Designing a helical minibinder for a HEPN AbiU2-like protein

This site asks a binder to cover aromatic and aliphatic side chains while accommodating the charged groups beside them. The target is a HEPN AbiU2-like domain-containing protein from bacterial candidate phyla, and the binder has 75 residues in three helices. All structures and effects on binding described here are computed, not measured.

Target sequence: MYYETINIIWKANSFEASVSLCILEKYVNRTIIQWNRIQESKELLPGPGPGVDQTLMEYLFSDIHFYFICYDKAQNLLENLAKADGDPKLDNLWQTFKPKFKPFNDARNHLEHIETRITKKYLMDFGNLEDDTFTFGGERFDISVSGLKILTDAYEQVVDIFKARGPNLGRS

Starting binder: SEDAVKAYIDFLSNDIERALDFLQELRAEGDDEENKFEIAALKDFIEEAMEKRSQVKEENGLDVDNAEERKRVDQ

The predicted pose of the binder on its target:
């Protein structure tokens, strides 16, 4: 199971911040779902070699692609939340995590352009899965638990900031 | 206090109405793939706000009526 903290959205300083927080939670949870699916697929892979099930590799790539899409959506929603809510603690949080998110934004951008840059070189990299890294088209895609933890740590700090607030009745 | 309860109910009702308007706008765009997670999240937001408002109303002996809002969520 994942985060279920929607009851704190009423503590946001604006409607836009409330909605951003709600959507952010959904994308953080989906990012965790995709991470788990990637790990499950890794356990199903046979040893290295040409006999790898092509269908399994296509599902794994799809799950990796969607993981980075959701991760990138989540970090964008964190920025939107910080701007819309206006709390300096949220802005400081965003500024702290922004550079840590950049490799994940770069990975998402690379994967989004793959069909316009399809070369045989990119396709040959599907079998290069090493522990916590997927390598494709000369690019390294961090699928480690520590990479996921960057996002979940940021979200947990958002939750802590909101939990510390008092009731927010009559916000503008 | 009773004034604080009414203000909180009004706050939730205003958020529900604004979210319903936004939901209608997203549905009208016709790009379901791009907006699917946002639509689902808005529905959850509205249902949670309606549930919280109902709980507050019930705790304070007030009538609960959200049939029109539920219709708009379900469209």
């Amino acid at each position: 199971m994942y985060y279920e903290t929607i009851n704190i959205i009423w503590k946001a300083n604006s409607f836009e911040a409330s909605v951003s927080l709600c959507i952010l939670e959904k994308y953080v949870n989906r990012t965790i779902i995709q991470w788990n699916r990637i790990q499950e697929s890794k356990e199903l892979l046979p040893g290295p070699g040409p006999g790898v099930d092509q269908t399994l590799m296509e599902y794994l790539f799809s799950d990796i692609h969607f993981y980075f899409i959701c991760y990138d959506k989540a970090q964008n929603l964190l920025e939107n939340l910080a701007k819309a809510d206006g709390d300096p603690k949220l802005d400081n949080l965003w500024q702290t995590f922004k550079p840590k998110f950049k490799p994940f934004n770069d990975a998402r951008n690379h994967l989004e352009h793959i069909e316009t840059r399809i070369t045989k070189k990119y396709l040959m990299d599907f079998g290069n899965l090493e522990d916590d890294t997927f390598t494709f088209g000369g690019e390294r895609f961090d699928i480690s638990v520590s990479g996921l933890k960057i996002l979940t740590d940021a979200y947990e700090q958002v939750v802590d900031i909101f939990k510390a607030r008092g009731p927010n009745l009559g916000r503008s | 206090s009773e004034d604080a309860v009414k203000a909180y109910i009004d706050f939730l009702s205003n958020d529900i109405e604004r979210a319903l308007d936004f939901l209608q706008e997203l549905r009208a765009e016709g790009d379901d793939e791009e907006n699917k997670f946002e639509i689902a999240a808005l529905k959850d937001f509205i249902e949670e706000a309606m549930e919280k408002r109902s709980q507050v109303k019930e705790e304070n002996g007030l009538d609960v009526d959200n049939a029109e809002e539920r219709k708009r969520v379900d469209q």

The target offers nonpolar surface at Ile6, Ile9, Trp10, Phe15, Val19 and Ile23, and charges at Glu16, Lys26 and Arg30. The binder faces it with its first two helices. Each design makes replacements in the parent, the best binder so far.

What do A49H and K52R do in the second helix, where Ala49 rests on target Trp10 and Lys52 has no steady partner? Predicted binding is improved, and both are kept. His49 meets target Ile9, and Arg52 takes up Trp10, which binder Phe45 releases. The larger side chains may cover this patch better, though their shares cannot be separated.

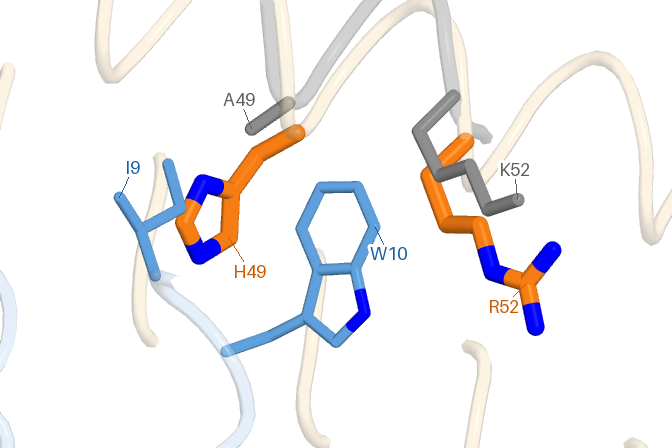
A49H and K52R near target Ile9 and Trp10, with old side chains gray, new ones orange and target residues blue. The close-ups each come from a single predicted structure, whose polar contacts are dashed; the text follows the consensus of the predictions, so the two can differ.

How does a design with E38M, A41V and D74A fare? Binder Glu38 touches target Ile23 and hydrogen-bonds to Tyr27, Ala41 lies against target Cys22, Ile23 and Lys26, and third-helix Asp74 makes no lasting contact. The predicted effect is strongly negative, so the parent stays. No reliable binding arrangement emerges; branched valine might crowd the space alanine fits.

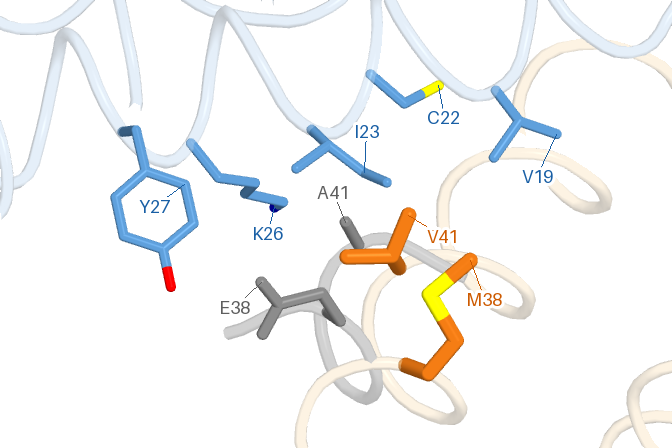
A41V and E38M beside target Val19, Cys22, Ile23, Lys26 and Tyr27.

What about A19L, E38I and D44Q? In the parent, first-helix Ala19 touches target Phe15, Glu38 meets target Ile23 and Tyr27, and Asp44 forms a salt bridge with target Lys26. This design is predicted to bind far worse and is dropped. Its placement is uncertain, so contacts cannot show which replacement is responsible.

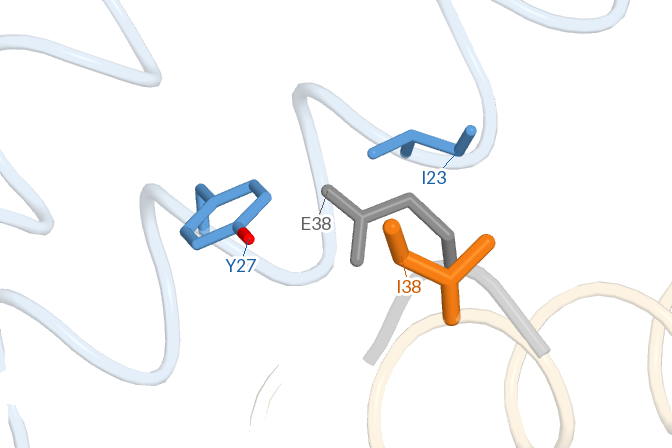
E38I next to target Ile23 and Tyr27.

What follows from Y8E and F45V? First-helix Tyr8 only grazes target Trp10 and Asn168, while second-helix Phe45 spans target Ile9, Phe15, Ser18, Val19 and Cys22. The modelled interface improves, and this design becomes the parent. Glu8 touches target Pro167, and Val45 retains target Ile9, Ser18 and Val19. Binder Ala7, Phe11 and Asp15 gain target Leu169, Asn168 and Ser14, respectively, although binder Phe22 and Phe37 lose contacts. A smaller central side chain may let the first helix settle differently, but Glu8 could also contribute.

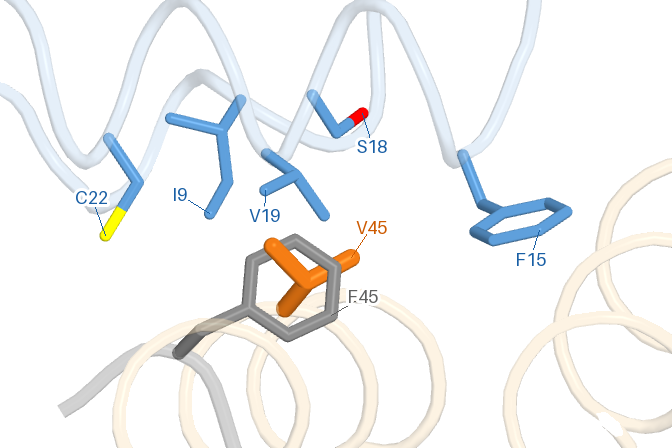
F45V among target Ile9, Phe15, Ser18, Val19 and Cys22.

Do A7P, D15S and R52E help or hurt? Binder Ala7 touches target Leu169, Arg52 lies on target Trp10, and Asp15 contacts target Ser14 and Phe15, hydrogen-bonding to the latter's backbone. Predicted binding is greatly reduced, and none is kept. There is no dependable complex to inspect, but proline may disturb the first helix, and glutamate may suit the tryptophan ring less than arginine does.

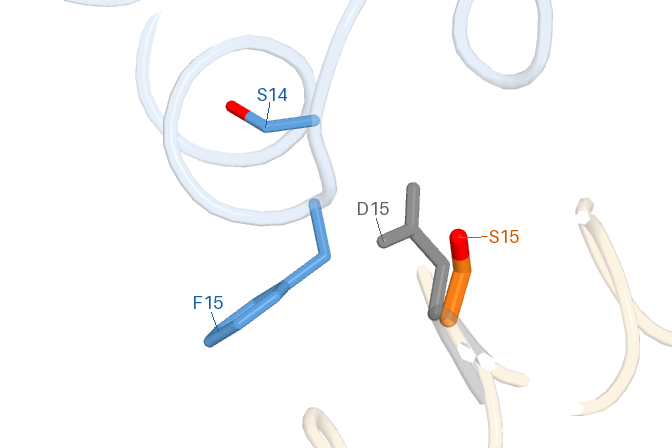
D15S, laid onto the parent's pose, near target Ser14 and Phe15.

What happens with E38M, E48S and K71R? Second-helix Glu48 lies against target Ile6 and Ile9, while neither Glu38 nor third-helix Lys71 steadily touches the target in this parent. The design is predicted to bind better, and all three carry forward. Ser48 keeps both isoleucine contacts and hydrogen-bonds to the backbone of target Ile6 and Trp10, Met38 reaches target Ile23, and Arg71 remains unengaged. Binder Phe37 and His49 regain target Arg30 and Ile9, while Glu8 and Asp15 lose contacts. A short hydroxyl near backbone and a flexible nonpolar chain on isoleucine are both plausible gains. E38M evidently can be accommodated, despite its earlier showing with different companions.

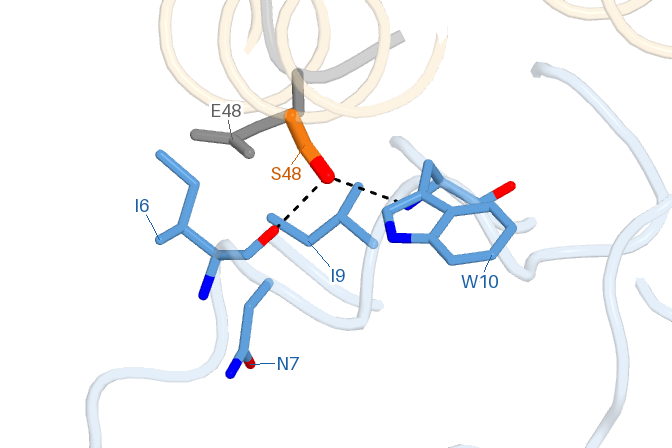
E48S beside target Ile6, Asn7, Ile9 and Trp10.

How does the interface respond to D15Y and H49L, given that Asp15 touches target Phe15 and His49 touches target Ile9 and Trp10? The modelled interface deteriorates sharply, leaving the parent in place. The binder cannot be positioned with confidence. Tyrosine may be too bulky, or leucine may be a poor substitute for histidine's flat, polar ring.

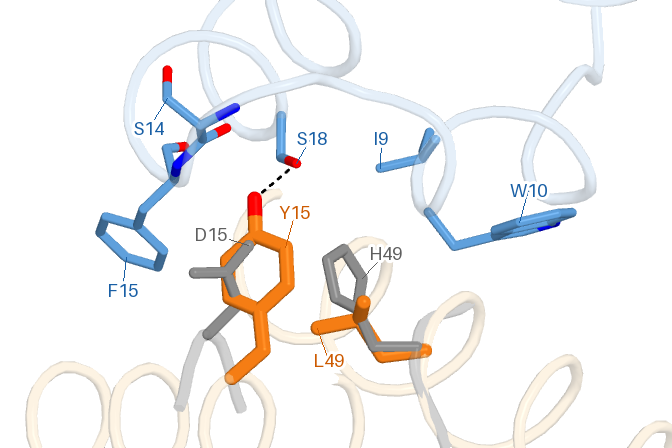
D15Y and H49L with target Ile9, Trp10, Ser14, Phe15 and Ser18.

What is the effect of F22L and D44I? First-helix Phe22 contacts target Phe15, and Asp44 touches target Cys22 while pairing with Lys26. Predicted binding is essentially unchanged, and the parent stays. Leu22 still reaches target Phe15, Ile44 lies on target Ile6 and Cys22, and binder Glu8 and Leu12 pick up target Pro167 and Trp10. The added packing may offset the lost salt bridge.

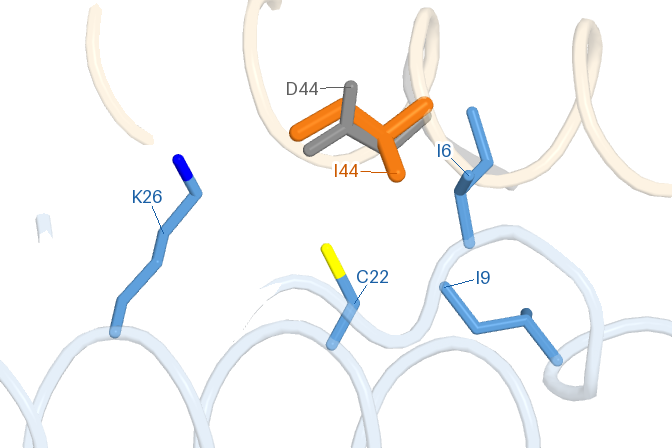
D44I near target Ile6, Ile9, Cys22 and Lys26.

Where do R18H, A41F and S48V lead? First-helix Arg18 lies on target Phe15 and pairs with Glu16, Ala41 only brushes target Cys22, Ile23 and Lys26, and Ser48 bonds to the target backbone. The predicted effect is large and negative, and the design is set aside. His18 loses both partners, and Val48 touches target Ile6 and Ile9 without the hydrogen bonds. Phe41 engages its three neighbours, but binder Phe37 loses target Ile23, Lys26 and Tyr27. Lost polar bonds and competition between the rings could both contribute.

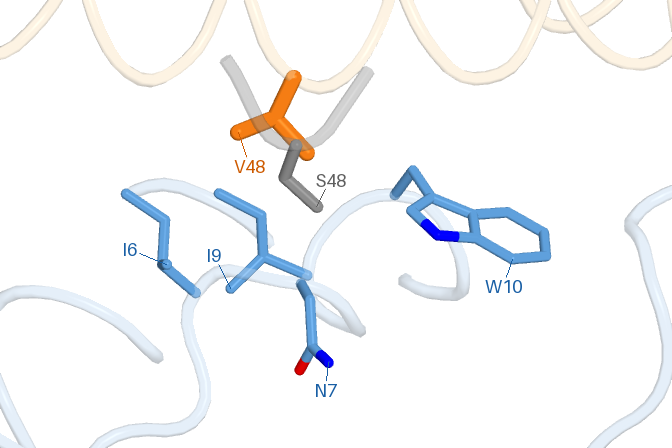
S48V against target Ile6, Asn7, Ile9 and Trp10.

What comes of D15L, A19M and E47K, when Asp15 and Ala19 both touch target Phe15 and second-helix Glu47 touches target Ile6? Predicted binding is much reduced, so the parent is retained. Met19 stays on target Phe15, but Leu15 finds no steady partner and Lys47 only skims Ile6. Binder Arg18 also loses target Phe15 and Glu16, suggesting that its enlarged neighbours displace it.

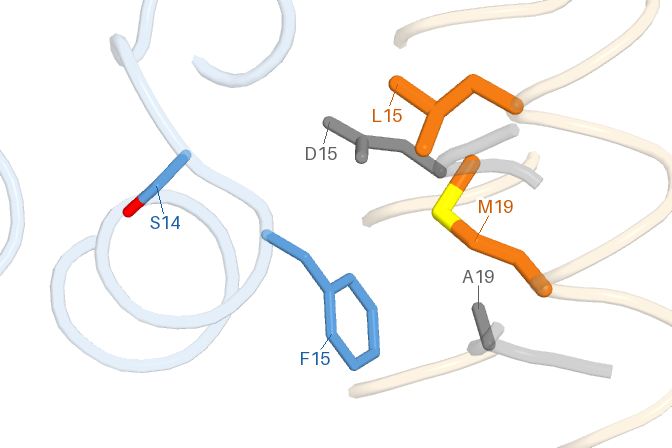
A19M and D15L near target Ser14 and Phe15.

How do D15V and N66D compare with the parent, whose Asp15 touches target Phe15 and whose loop residue Asn66 has no regular target contact? The predicted effect is positive, and both join the parent. Val15 keeps the Phe15 contact, Asp66 stays unengaged, and binder Glu8 regains target Pro167. A compact nonpolar group probably suits the aromatic ring better than a carboxylate does, although valine's effect is not isolated.

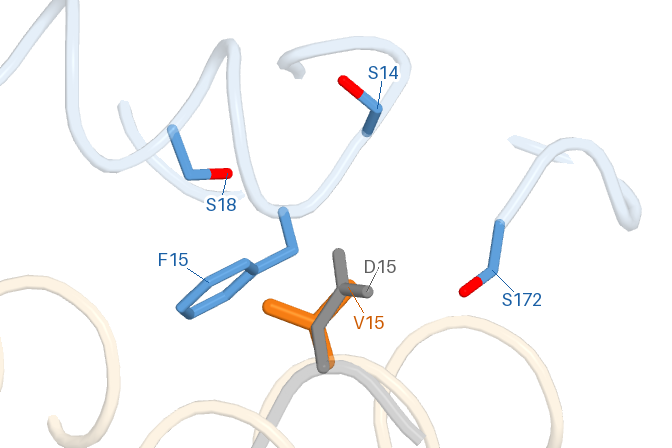
D15V with target Ser14, Phe15, Ser18 and Ser172.

What do F11E and S48R bring? First-helix Phe11 rests on target Asn13 and Asn168, and Ser48 bonds to the backbone of target Ile6 and Trp10. The design is predicted to bind much worse and is discarded. Glu11 touches target Gly170 instead, while Arg48 contacts target Ile6 and Ile9 without those bonds. Losing the ring's packing, the serine's hydroxyl or both is the likely cost.

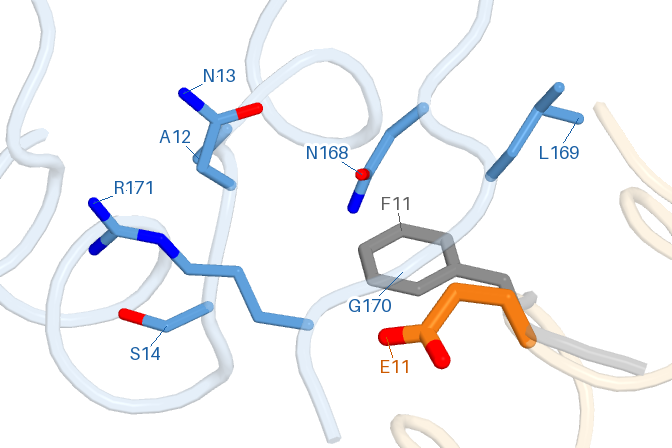
F11E among target Asn13, Asn168, Gly170 and neighbouring loop residues.

Which way do N14S and R18Q move the prediction? First-helix Asn14 has no stable target contact, whereas Arg18 engages target Phe15 and Glu16. Predicted binding is about the same, and neither is adopted. Ser14 remains free, and Gln18 keeps the ring contact without the salt bridge, suggesting that packing matters more here than charge.

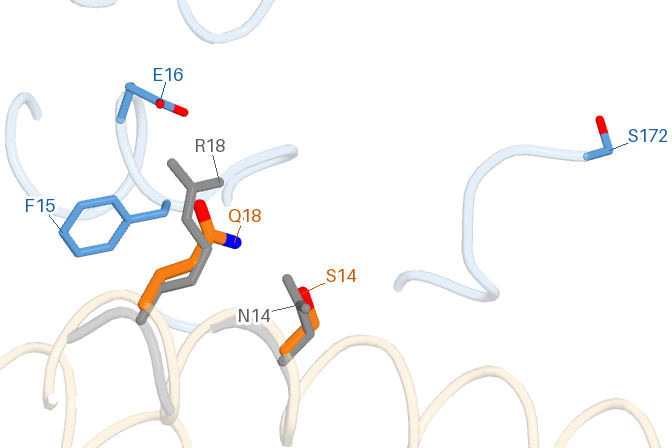
R18Q and N14S near target Phe15, Glu16 and Ser172.

What results from D44T and E58I in the second helix? Asp44 touches target Ile6 and Cys22 and pairs with Lys26, while Glu58 has no steady partner. The predicted effect is roughly neutral, and the parent stands. Thr44 keeps target Ile6 and Cys22, and Ile58 adds no contact, so this salt bridge again appears dispensable.

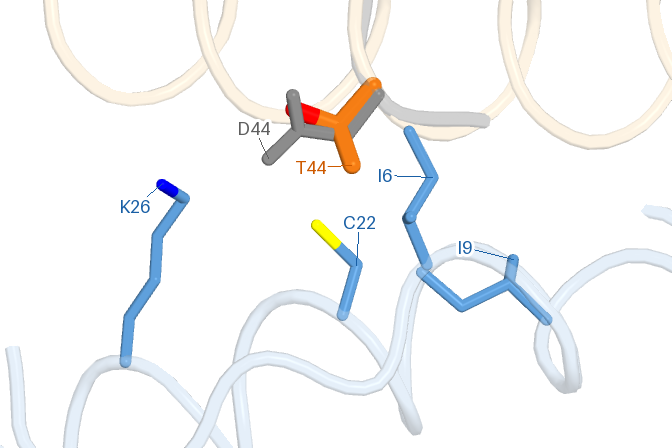
D44T beside target Ile6, Ile9, Cys22 and Lys26.

How do V45W, S48R and H49W play out? Binder Val45 sits on target Ser18 and Val19, Ser48 bonds to the target backbone, and His49 touches target Ile9 and Trp10 and hydrogen-bonds to Ser18. The modelled interface deteriorates severely, and none carries forward. No trustworthy arrangement is found; three enlarged side chains probably overfill this closely fitted region.

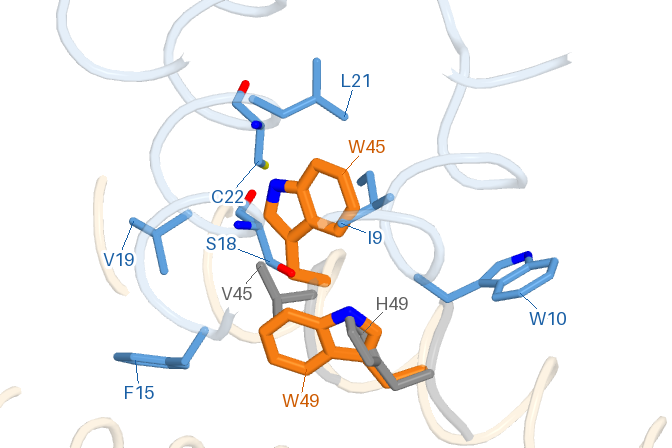
V45W and H49W, laid onto the parent's pose, near target Ile9, Trp10, Ser18 and Val19.

What happens under E8Y, A19Y and D44W? Binder Glu8 touches target Pro167, Ala19 meets target Phe15, and Asp44 contacts target Ile6, Cys22 and Lys26. Predicted binding is sharply reduced, and the parent is kept. The complex is too uncertain to assign contacts. Since tyrosine occupies position 8 in the starting binder, bulk at 19 or 44 seems the likelier cause.

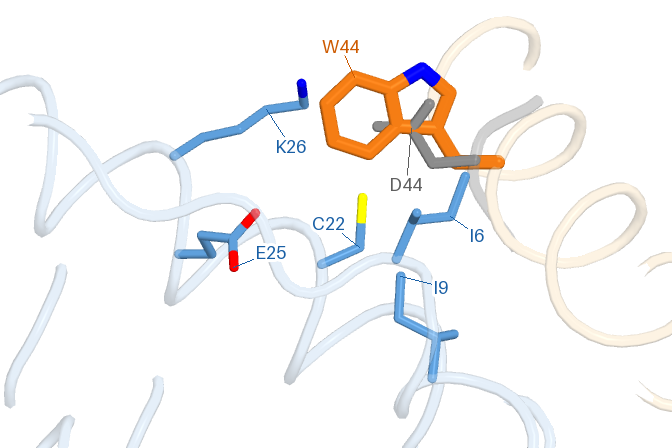
D44W with target Ile6, Ile9, Cys22, Glu25 and Lys26.

The best design overall carries Y8E, D15V, E38M, F45V, E48S, A49H, K52R, N66D and K71R. It is predicted to bind far better than the start, with a confidently modelled interface.

Its sequence: SEDAVKAEIDFLSNVIERALDFLQELRAEGDDEENKFMIAALKDVIESHMERRSQVKEENGLDVDDAEERRRVDQ

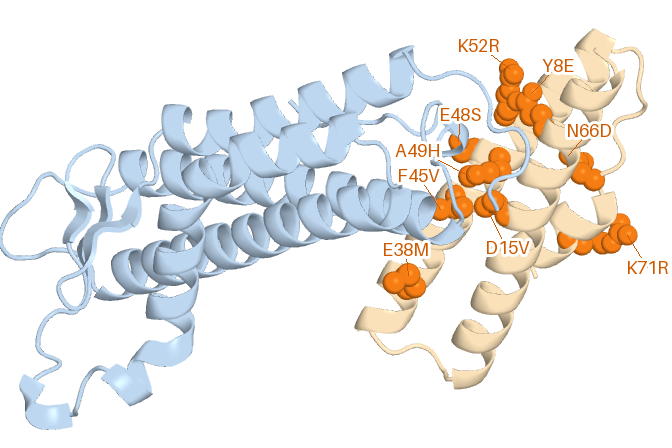
The whole final complex, with the target pale blue, the binder pale orange and side chains that differ from the start as orange spheres.

The predictions favor compact side chains at the centre of the binder's second helix: valine at 45 against target Ser18 and Val19, and serine at 48 bonding to the backbone of target Ile6 and Trp10. Nearby, binder His49 and Arg52 supply flat polar groups around target Trp10, while Phe37 and Met38 give nonpolar cover to target Ile23. On the first helix, they favor Val15, Ala19 and a long side chain at 18 around target Phe15, with aromatic Phe11 against the target's loops.

The salt bridges from binder positions 18 and 44 appear replaceable when packing survives. The predictions disfavor designs that enlarge Ala19 or Ala41, put leucine or tyrosine at 15, remove the hydroxyl at 48, crowd the centre with tryptophans or place proline in the first helix. Because every replacement comes with others, these preferences remain inferences from combinations.